Interviewer: The target is 7,8-dihydroneopterin aldolase from a Bacteroidota bacterium.

Target sequence: MGKRIMQVKLEQVNFYAYHGLYPAEAKIGGQFLVDLTVAYSIQDEITTSINSLLTSVDYVSLYTIVKERMSIPTALLETVVMDIVASIRSSFPQVNLIEIKLTKIQPPIPGMQGNTAVQFRWEV

Starting minibinder: GRVFSLEEKLKLRRLFLEAFERAFRRARRLGIDYLSEEAQDFIAEELLKARDDEEYLEEIIEKAIEMAENV

The predicted pose of the binder on its target:
């Protein structure tokens, strides 16, 4: 019998937030993108279809977790992504894979045109 | 403090990035390798005072460029 794995994703979700090490970033803010993948196994003894909150992870709940954490100004993006992963693990203990990428659009780095990002992966 | 709409925040961000890059390029011509955190903070604080007055915003950009010349 094959293994069944469900993935639920947020793709390129936009946030305006006040993360960064420099005082100007905390005052002006910046644009960020979040990409999130959450996975869990579907067991045969549970059901052949998903019809219960106990067995599913909905992307509205994932967005709410991300939104709430993004609203708290934080110096390091690494801290933000690790906190989001911890919150998802706490809310959805059935999850066995979380991967998140937090992109800062056009950071104020002299001479640089482009974006920077952190990516964090947790798995069982 | 003033509450900014998303559109106003994005405009202020674009102006900050523009003023910062112009000030940094001028500082480099004067032999300065970086723009101090104080200068960056000044630009941010002045832009936040401008709200949506375009004449004042242009004045702040000009002053930020002059600040790099005097560093």
């Amino acid at each position: 019998m094959g293994k069944r794995i469900m993935q639920v994703k947020l793709e390129q979700v936009n946030f305006y937030a006040y993360h960064g090490l420099y005082p100007a970033e905390a005052k002006i803010g910046g644009q960020f993108l979040v990409d999130l993948t959450v996975a869990y196994s579907i067991q045969d003894e549970i059901t052949t279809s998903i019809n219960s909150l106990l067995t599913s992870v909905d992307y509205v709940s994932l967005y709410t977790i991300v939104k709430e954490r993004m609203s708290i100004p934080t110096a390091l993006l690494e801290t933000v992504v690790m906190d989001i992963v911890a919150s998802i693990r706490s809310s959805f203990p059935q999850v066995n894979l979380i991967e998140i990428k937090l992109t800062k659009i056009q950071p104020p780095i002299p001479g640089m045109q482009g974006n920077t990002a952190v990516q964090f992966r947790w798995e069982v | 403090g003033r509450v900014f709409s998303l559109e106003e925040k994005l405009k202020l961000r674009r102006l900050f990035l523009e003023a910062f890059e112009r000030a940094f390029r001028r500082a480099r011509r004067l032999g300065i390798d970086y723009l101090s955190e104080e200068a960056q903070d000044f630009i941010a604080e002045e832009l936040l005072k401008a709200r949506d007055d375009e004449e004042y915003l242009e004045e702040i950009i000009e002053k930020a460029i002059e600040m790099a010349e005097n560093v």

Designer: Every structure and outcome here is a computed prediction, with nothing measured in a lab.

Interviewer: What does L6→Y do in the binder's first helix?

Designer: The rank is about the same, so the starting design remains the reference, our best so far. Leucine and tyrosine both rest against target Y16, and binder F20 gains a contact with target I109 without evident benefit.

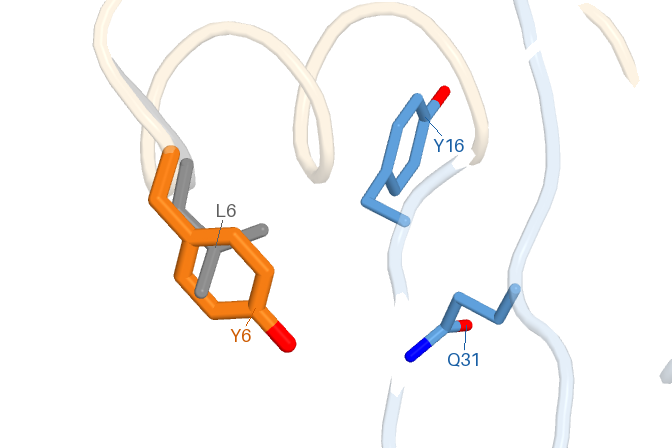
L6→Y beside target Y16 and Q31, with the old side chain gray, the new one orange and target residues blue. Throughout, dashed lines are the polar contacts of just the one model drawn; some don't hold up in repeat predictions, and the text doesn't count them.

Interviewer: And F24→R, farther along that helix?

Designer: It is predicted to be harmless, but isn't kept. Phenylalanine lies against target P110, whereas arginine only grazes target G111, so that ring contact seems dispensable.

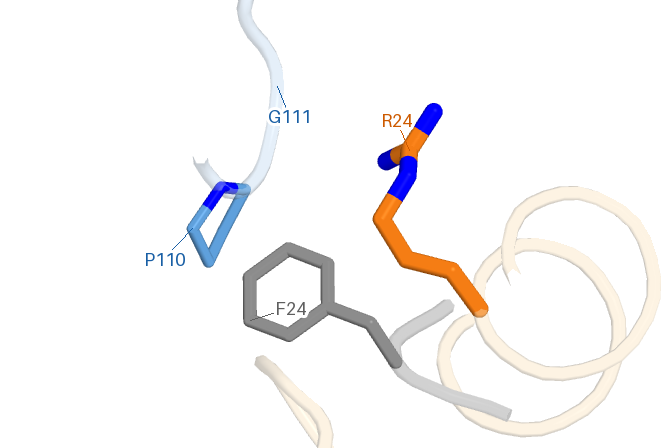
F24→R with target P110 and G111.

Interviewer: What about F20→I, one turn back?

Designer: This variant ranks higher and becomes the reference. Phenylalanine touches target P108 and P110; isoleucine keeps only P110, while binder E37 gains target P23. The smaller, branched side chain may let the binder settle better against this proline-rich loop.

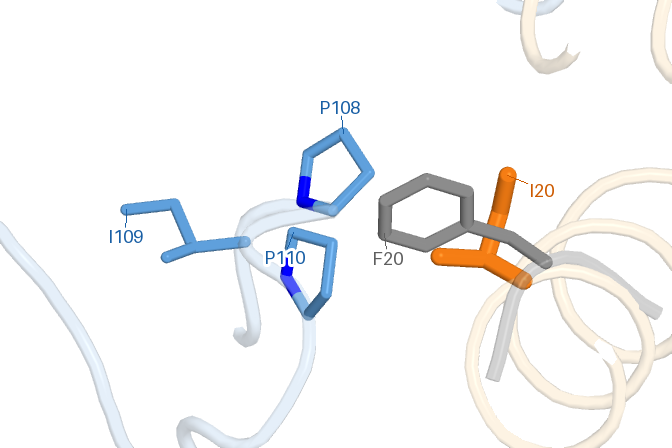
F20→I with target P108, I109 and P110.

Interviewer: How does F16→D fare in the same helix?

Designer: Predicted affinity falls sharply, so F16 stays. Its ring sits among target A24, I28 and P108, and with aspartate the binder cannot be placed reliably. Burying a short, charged side chain in that nonpolar patch is probably costly.

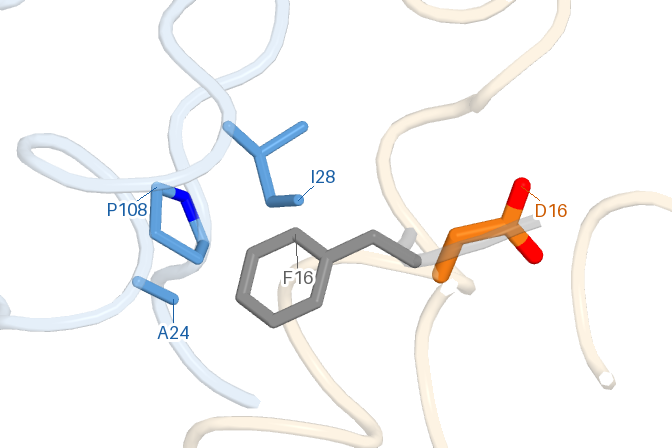
F16→D with target A24, I28 and P108.

Interviewer: In the second helix, what do D41→M and E45→D do together?

Designer: They leave the rank essentially unchanged, and neither is kept. Position 41 trades a salt bridge to target K27 for packing against target P23 and A24, while D45 retains a bridge to K27. Binder K9 gains a hydrogen bond to target Y18, but binder I20 and E37 lose target P110 and P23, respectively. Gains and losses may cancel.

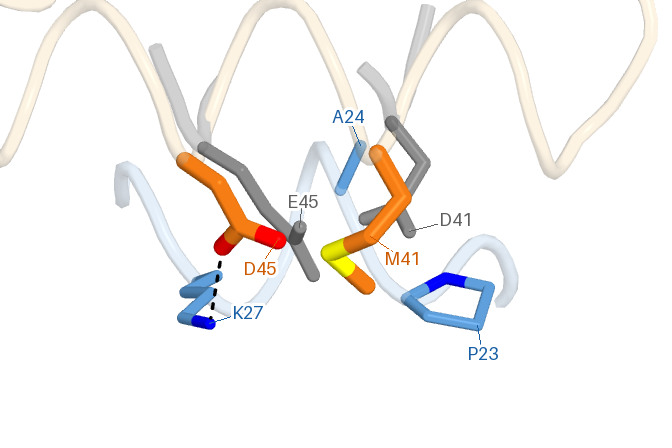
D41→M and E45→D with target P23, A24 and K27.

Interviewer: And A44→Y, between those positions?

Designer: It is predicted to destabilize the complex greatly and is dropped. Alanine nestles against target A24 and I28, whereas the tyrosine variant has no trustworthy pose. There is probably too little room for a ring between the binder and target helices.

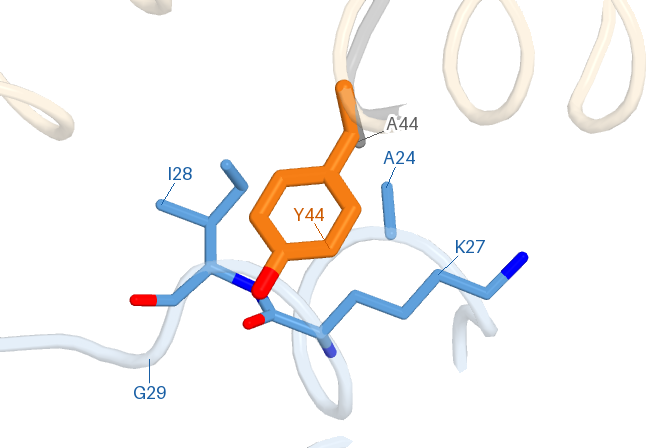
A44→Y, laid onto the earlier design's pose, with target A24, K27, I28 and G29.

Interviewer: What about R13→N in the first helix, with R51→D in a loop?

Designer: Predicted affinity rises, and both carry forward. Binder R13 touches target Y16, I28 and G30 and hydrogen-bonds to the target backbone at G29, I105 and Q106. Asparagine keeps just the Y16 contact and G29 bond, and position 51 has no lasting contact either way. The contacts don't explain the gain, and neither replacement can take sole credit.

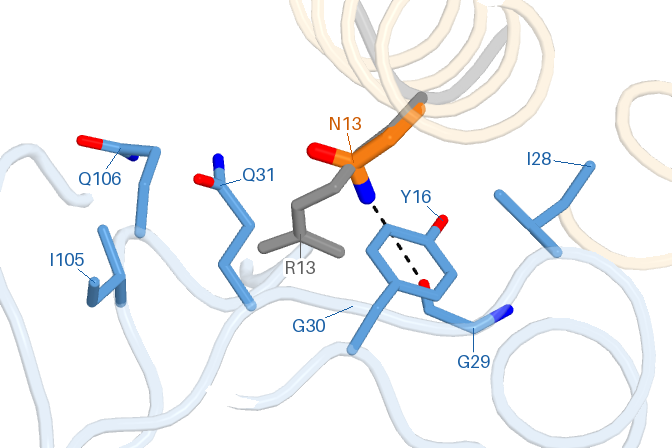
R13→N with target Y16, I28, G29, G30, Q31, I105 and Q106.

Interviewer: How do L6→F and A44→E compare with that reference?

Designer: They rank far lower and are discarded. The old residues meet target Y16 and the target's A24 and I28 patch, respectively, but the new arrangement is too uncertain to read. Crowding and buried charge at 44 are plausible causes, though L6→F may contribute.

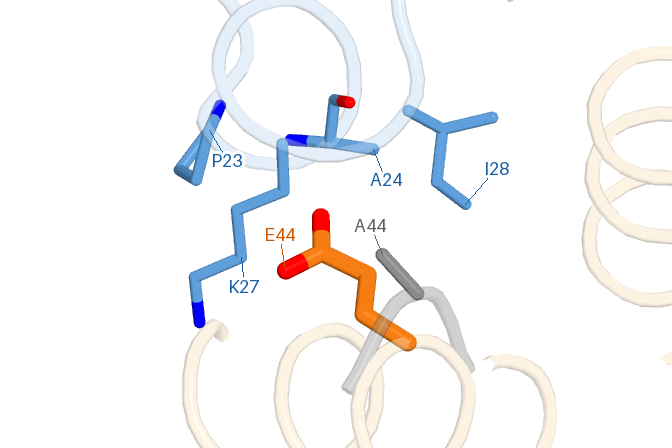
A44→E with target P23, A24, K27 and I28.

Interviewer: What happens with L10→A in the first helix?

Designer: It is predicted to be harmful, so leucine stays. Leucine fits against target Y16 and Q31, which alanine scarcely reaches, suggesting that the longer side chain supplies useful packing.

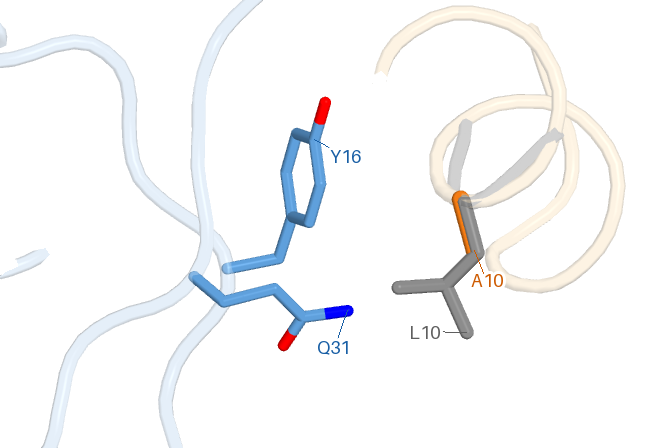
L10→A with target Y16 and Q31.

Interviewer: And L6→M with L12→E, in that same helix?

Designer: Predicted affinity falls steeply, and the reference stands. Methionine still meets target Y16, and position 12 only brushes target I28 before and after. These contacts leave the loss unexplained.

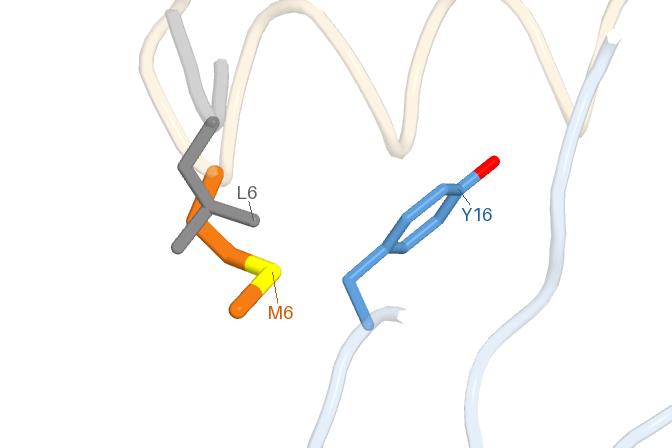
L6→M with target Y16.

Interviewer: What does Q40→M do in the second helix?

Designer: It is predicted to stabilize the complex and joins the reference. Glutamine only skims target Y22, A24, P108 and P110, whereas methionine settles against Y22 and P110. A flexible nonpolar chain probably suits those rings better than an amide. Binder L35 also gains target P110, while binder E21 loses a hydrogen bond to the backbone of target G111.

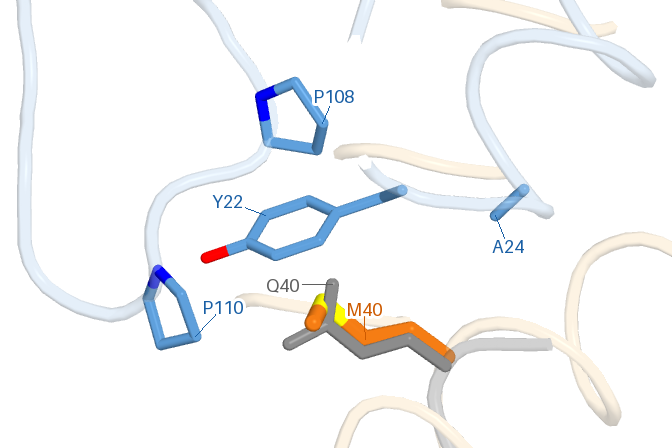
Q40→M with target Y22, A24, P108 and P110.

Interviewer: How about F16→W?

Designer: The rank hardly moves, so phenylalanine remains. Tryptophan keeps target A24, I28 and P108 and adds target E25. Binder E21 regains its bond to target G111, but binder L48 loses target K27. The patch seems to accept a larger ring without rewarding it.

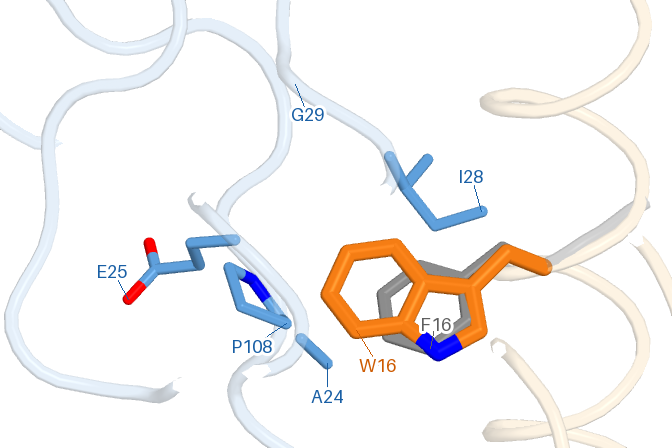
F16→W with target A24, E25, I28, G29 and P108.

Interviewer: And F16→Y together with F24→V?

Designer: That variant ranks lower and is set aside. Tyrosine preserves the contacts with target A24, I28 and P108. Valine keeps target P110 but loses G111, which binder F24 touches in this reference, and binder I20 loses P110. Either a hydroxyl in a nonpolar patch or thinner loop packing could be responsible.

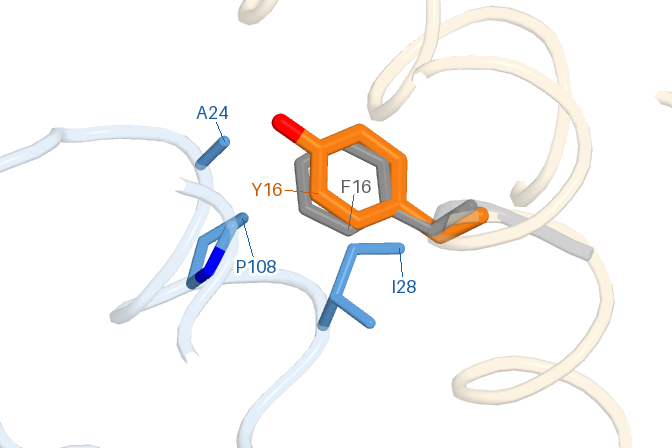
F16→Y with target A24, I28 and P108.

Interviewer: What about V71→Q, at the binder's C-terminus?

Designer: It is predicted to be neutral and isn't adopted. Neither residue touches the target consistently, which fits that outcome.

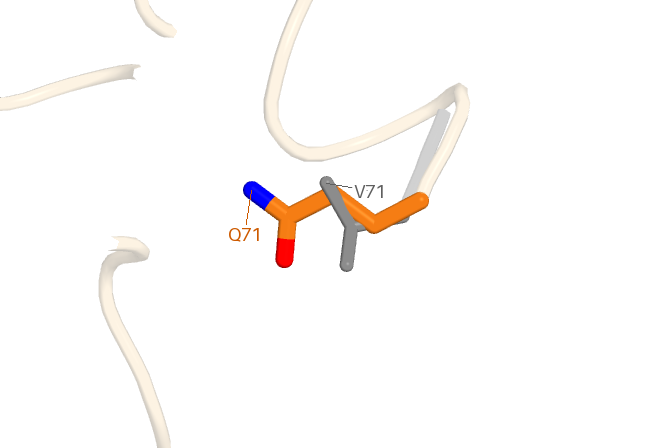
V71→Q, with no target residue close enough to draw.

Interviewer: What comes of F24→H with the loop replacement D52→G?

Designer: The pair is predicted to be helpful, and both enter the reference. Histidine keeps phenylalanine's contact with target P110 and gives up target G111, whose backbone again hydrogen-bonds to binder E21. Position 52 has no stable target contact either way. The restored bond or glycine's backbone freedom might help, but their effects can't be separated.

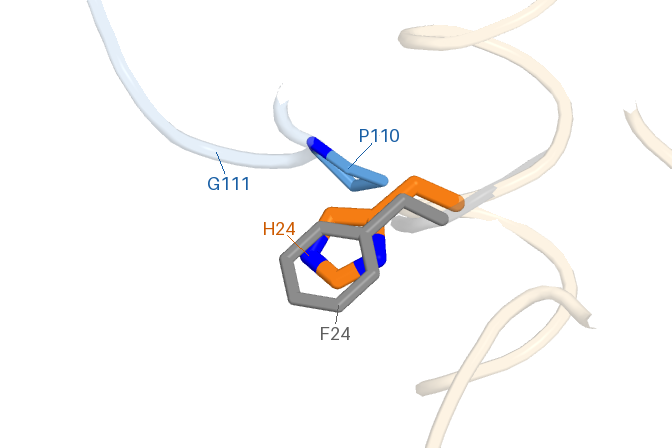
F24→H with target P110 and G111.

Interviewer: How does K9→I with F16→W fare in the first helix?

Designer: It ranks much lower, and neither is kept. Binder K9 lies against target Y16 and shares a backbone hydrogen bond with it; isoleucine keeps the packing and adds target I28, but loses the bond. Tryptophan again adds target E25. Since F16→W alone is neutral in an earlier reference, K9→I is the likelier cause, though the combination may matter.

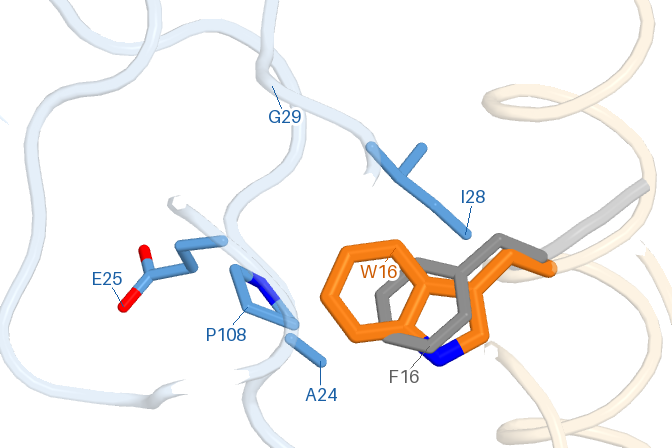
F16→W with target A24, E25, I28, G29 and P108.

Interviewer: And R22→E in the first helix, with L35→V in a loop?

Designer: Predicted affinity stays about level, and the reference is unchanged. Neither position engages the target steadily in this reference or the variant, which may be why even a charge reversal is tolerated.

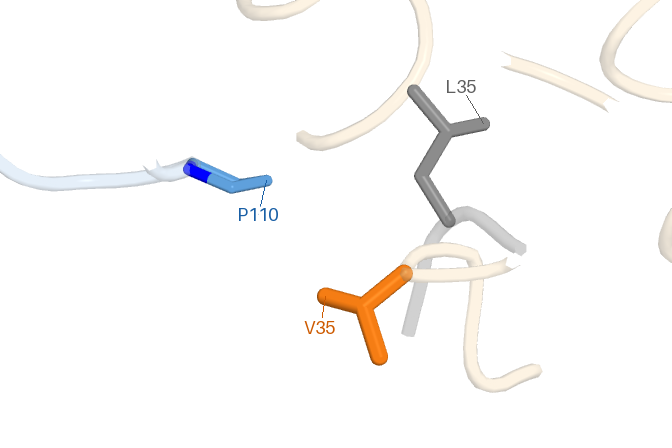
L35→V with target P110.

Interviewer: What does L48→Q do in the second helix?

Designer: Predicted affinity falls, so leucine is retained. It leans on target K27 and I28. Glutamine keeps K27 and hydrogen-bonds to its backbone, but loses I28. Binder A44 gains contact with that lysine, while binder E45 loses its salt bridge to it. The new bond apparently doesn't repay the losses.

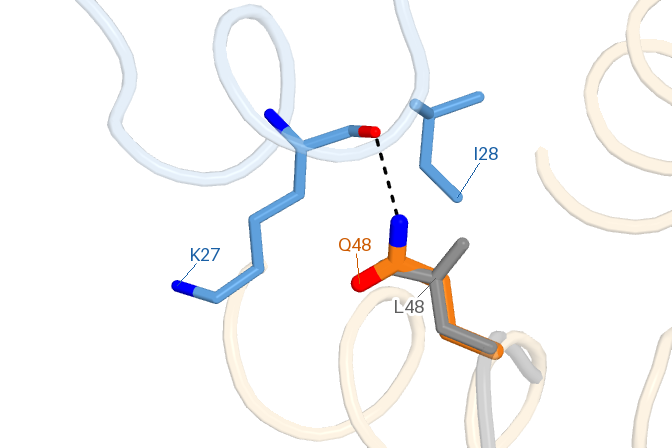
L48→Q with target K27 and I28.

Interviewer: And A44→V with L48→I?

Designer: Together they are predicted to destabilize the complex and are dropped. Valine adds target K27 to alanine's contacts with target A24 and I28, but isoleucine loses I28 and hardly reaches K27. Binder L12 gains target I28, and binder F16 loses target A24. These branched side chains may fit the target helix less well, though neither is tested alone.

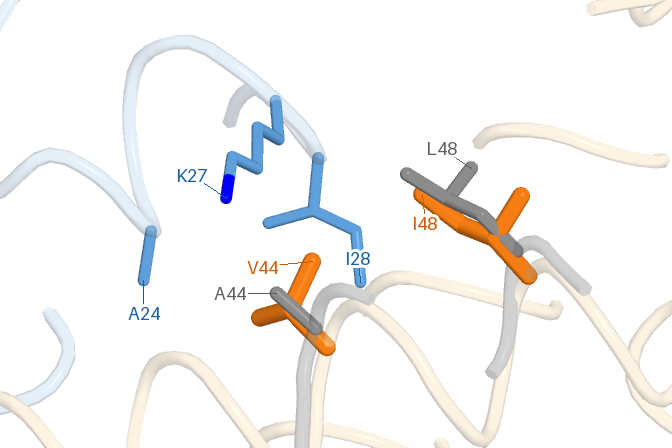
A44→V and L48→I with target A24, K27 and I28.

Interviewer: Which design ranks highest overall?

Designer: The one carrying R13→N, F20→I, F24→H, Q40→M, R51→D and D52→G. It ranks far higher than the start, and its interface is predicted with confidence.

Final sequence: GRVFSLEEKLKLNRLFLEAIERAHRRARRLGIDYLSEEAMDFIAEELLKADGDEEYLEEIIEKAIEMAENV

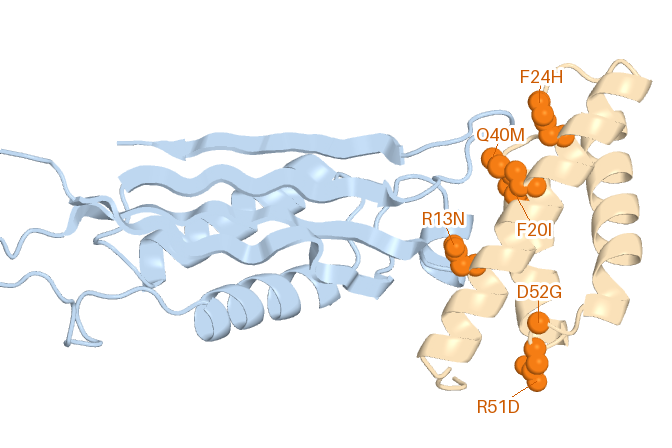
The whole final complex, target pale blue and binder pale orange, with side chains that differ from the start as orange spheres.

Interviewer: What does this target want from a binder?

Designer: The predictions favor closely fitted nonpolar packing around target A24 and I28, from binder phenylalanine or tryptophan at 16, small alanine at 44 and leucine at 48. Beside them, acidic binder residues 41 and 45 pair with target K27.

Along the target's loop from Q106 to G111, the favored binder uses nonpolar L17, I20 and M40, the last also reaching target Y22, with H24 and a hydrogen bond from E21 alongside. Around target Y16 it uses L6, K9, L10 and N13, with hydrogen bonds from K9 and N13.

The predictions argue against aspartate at binder position 16, bulk at 44, alanine at 10 and glutamine at 48. Replacing binder K9 or combining L6→M with L12→E also looks risky, though that evidence comes only from paired replacements. Extra contacts alone don't reliably raise predicted affinity.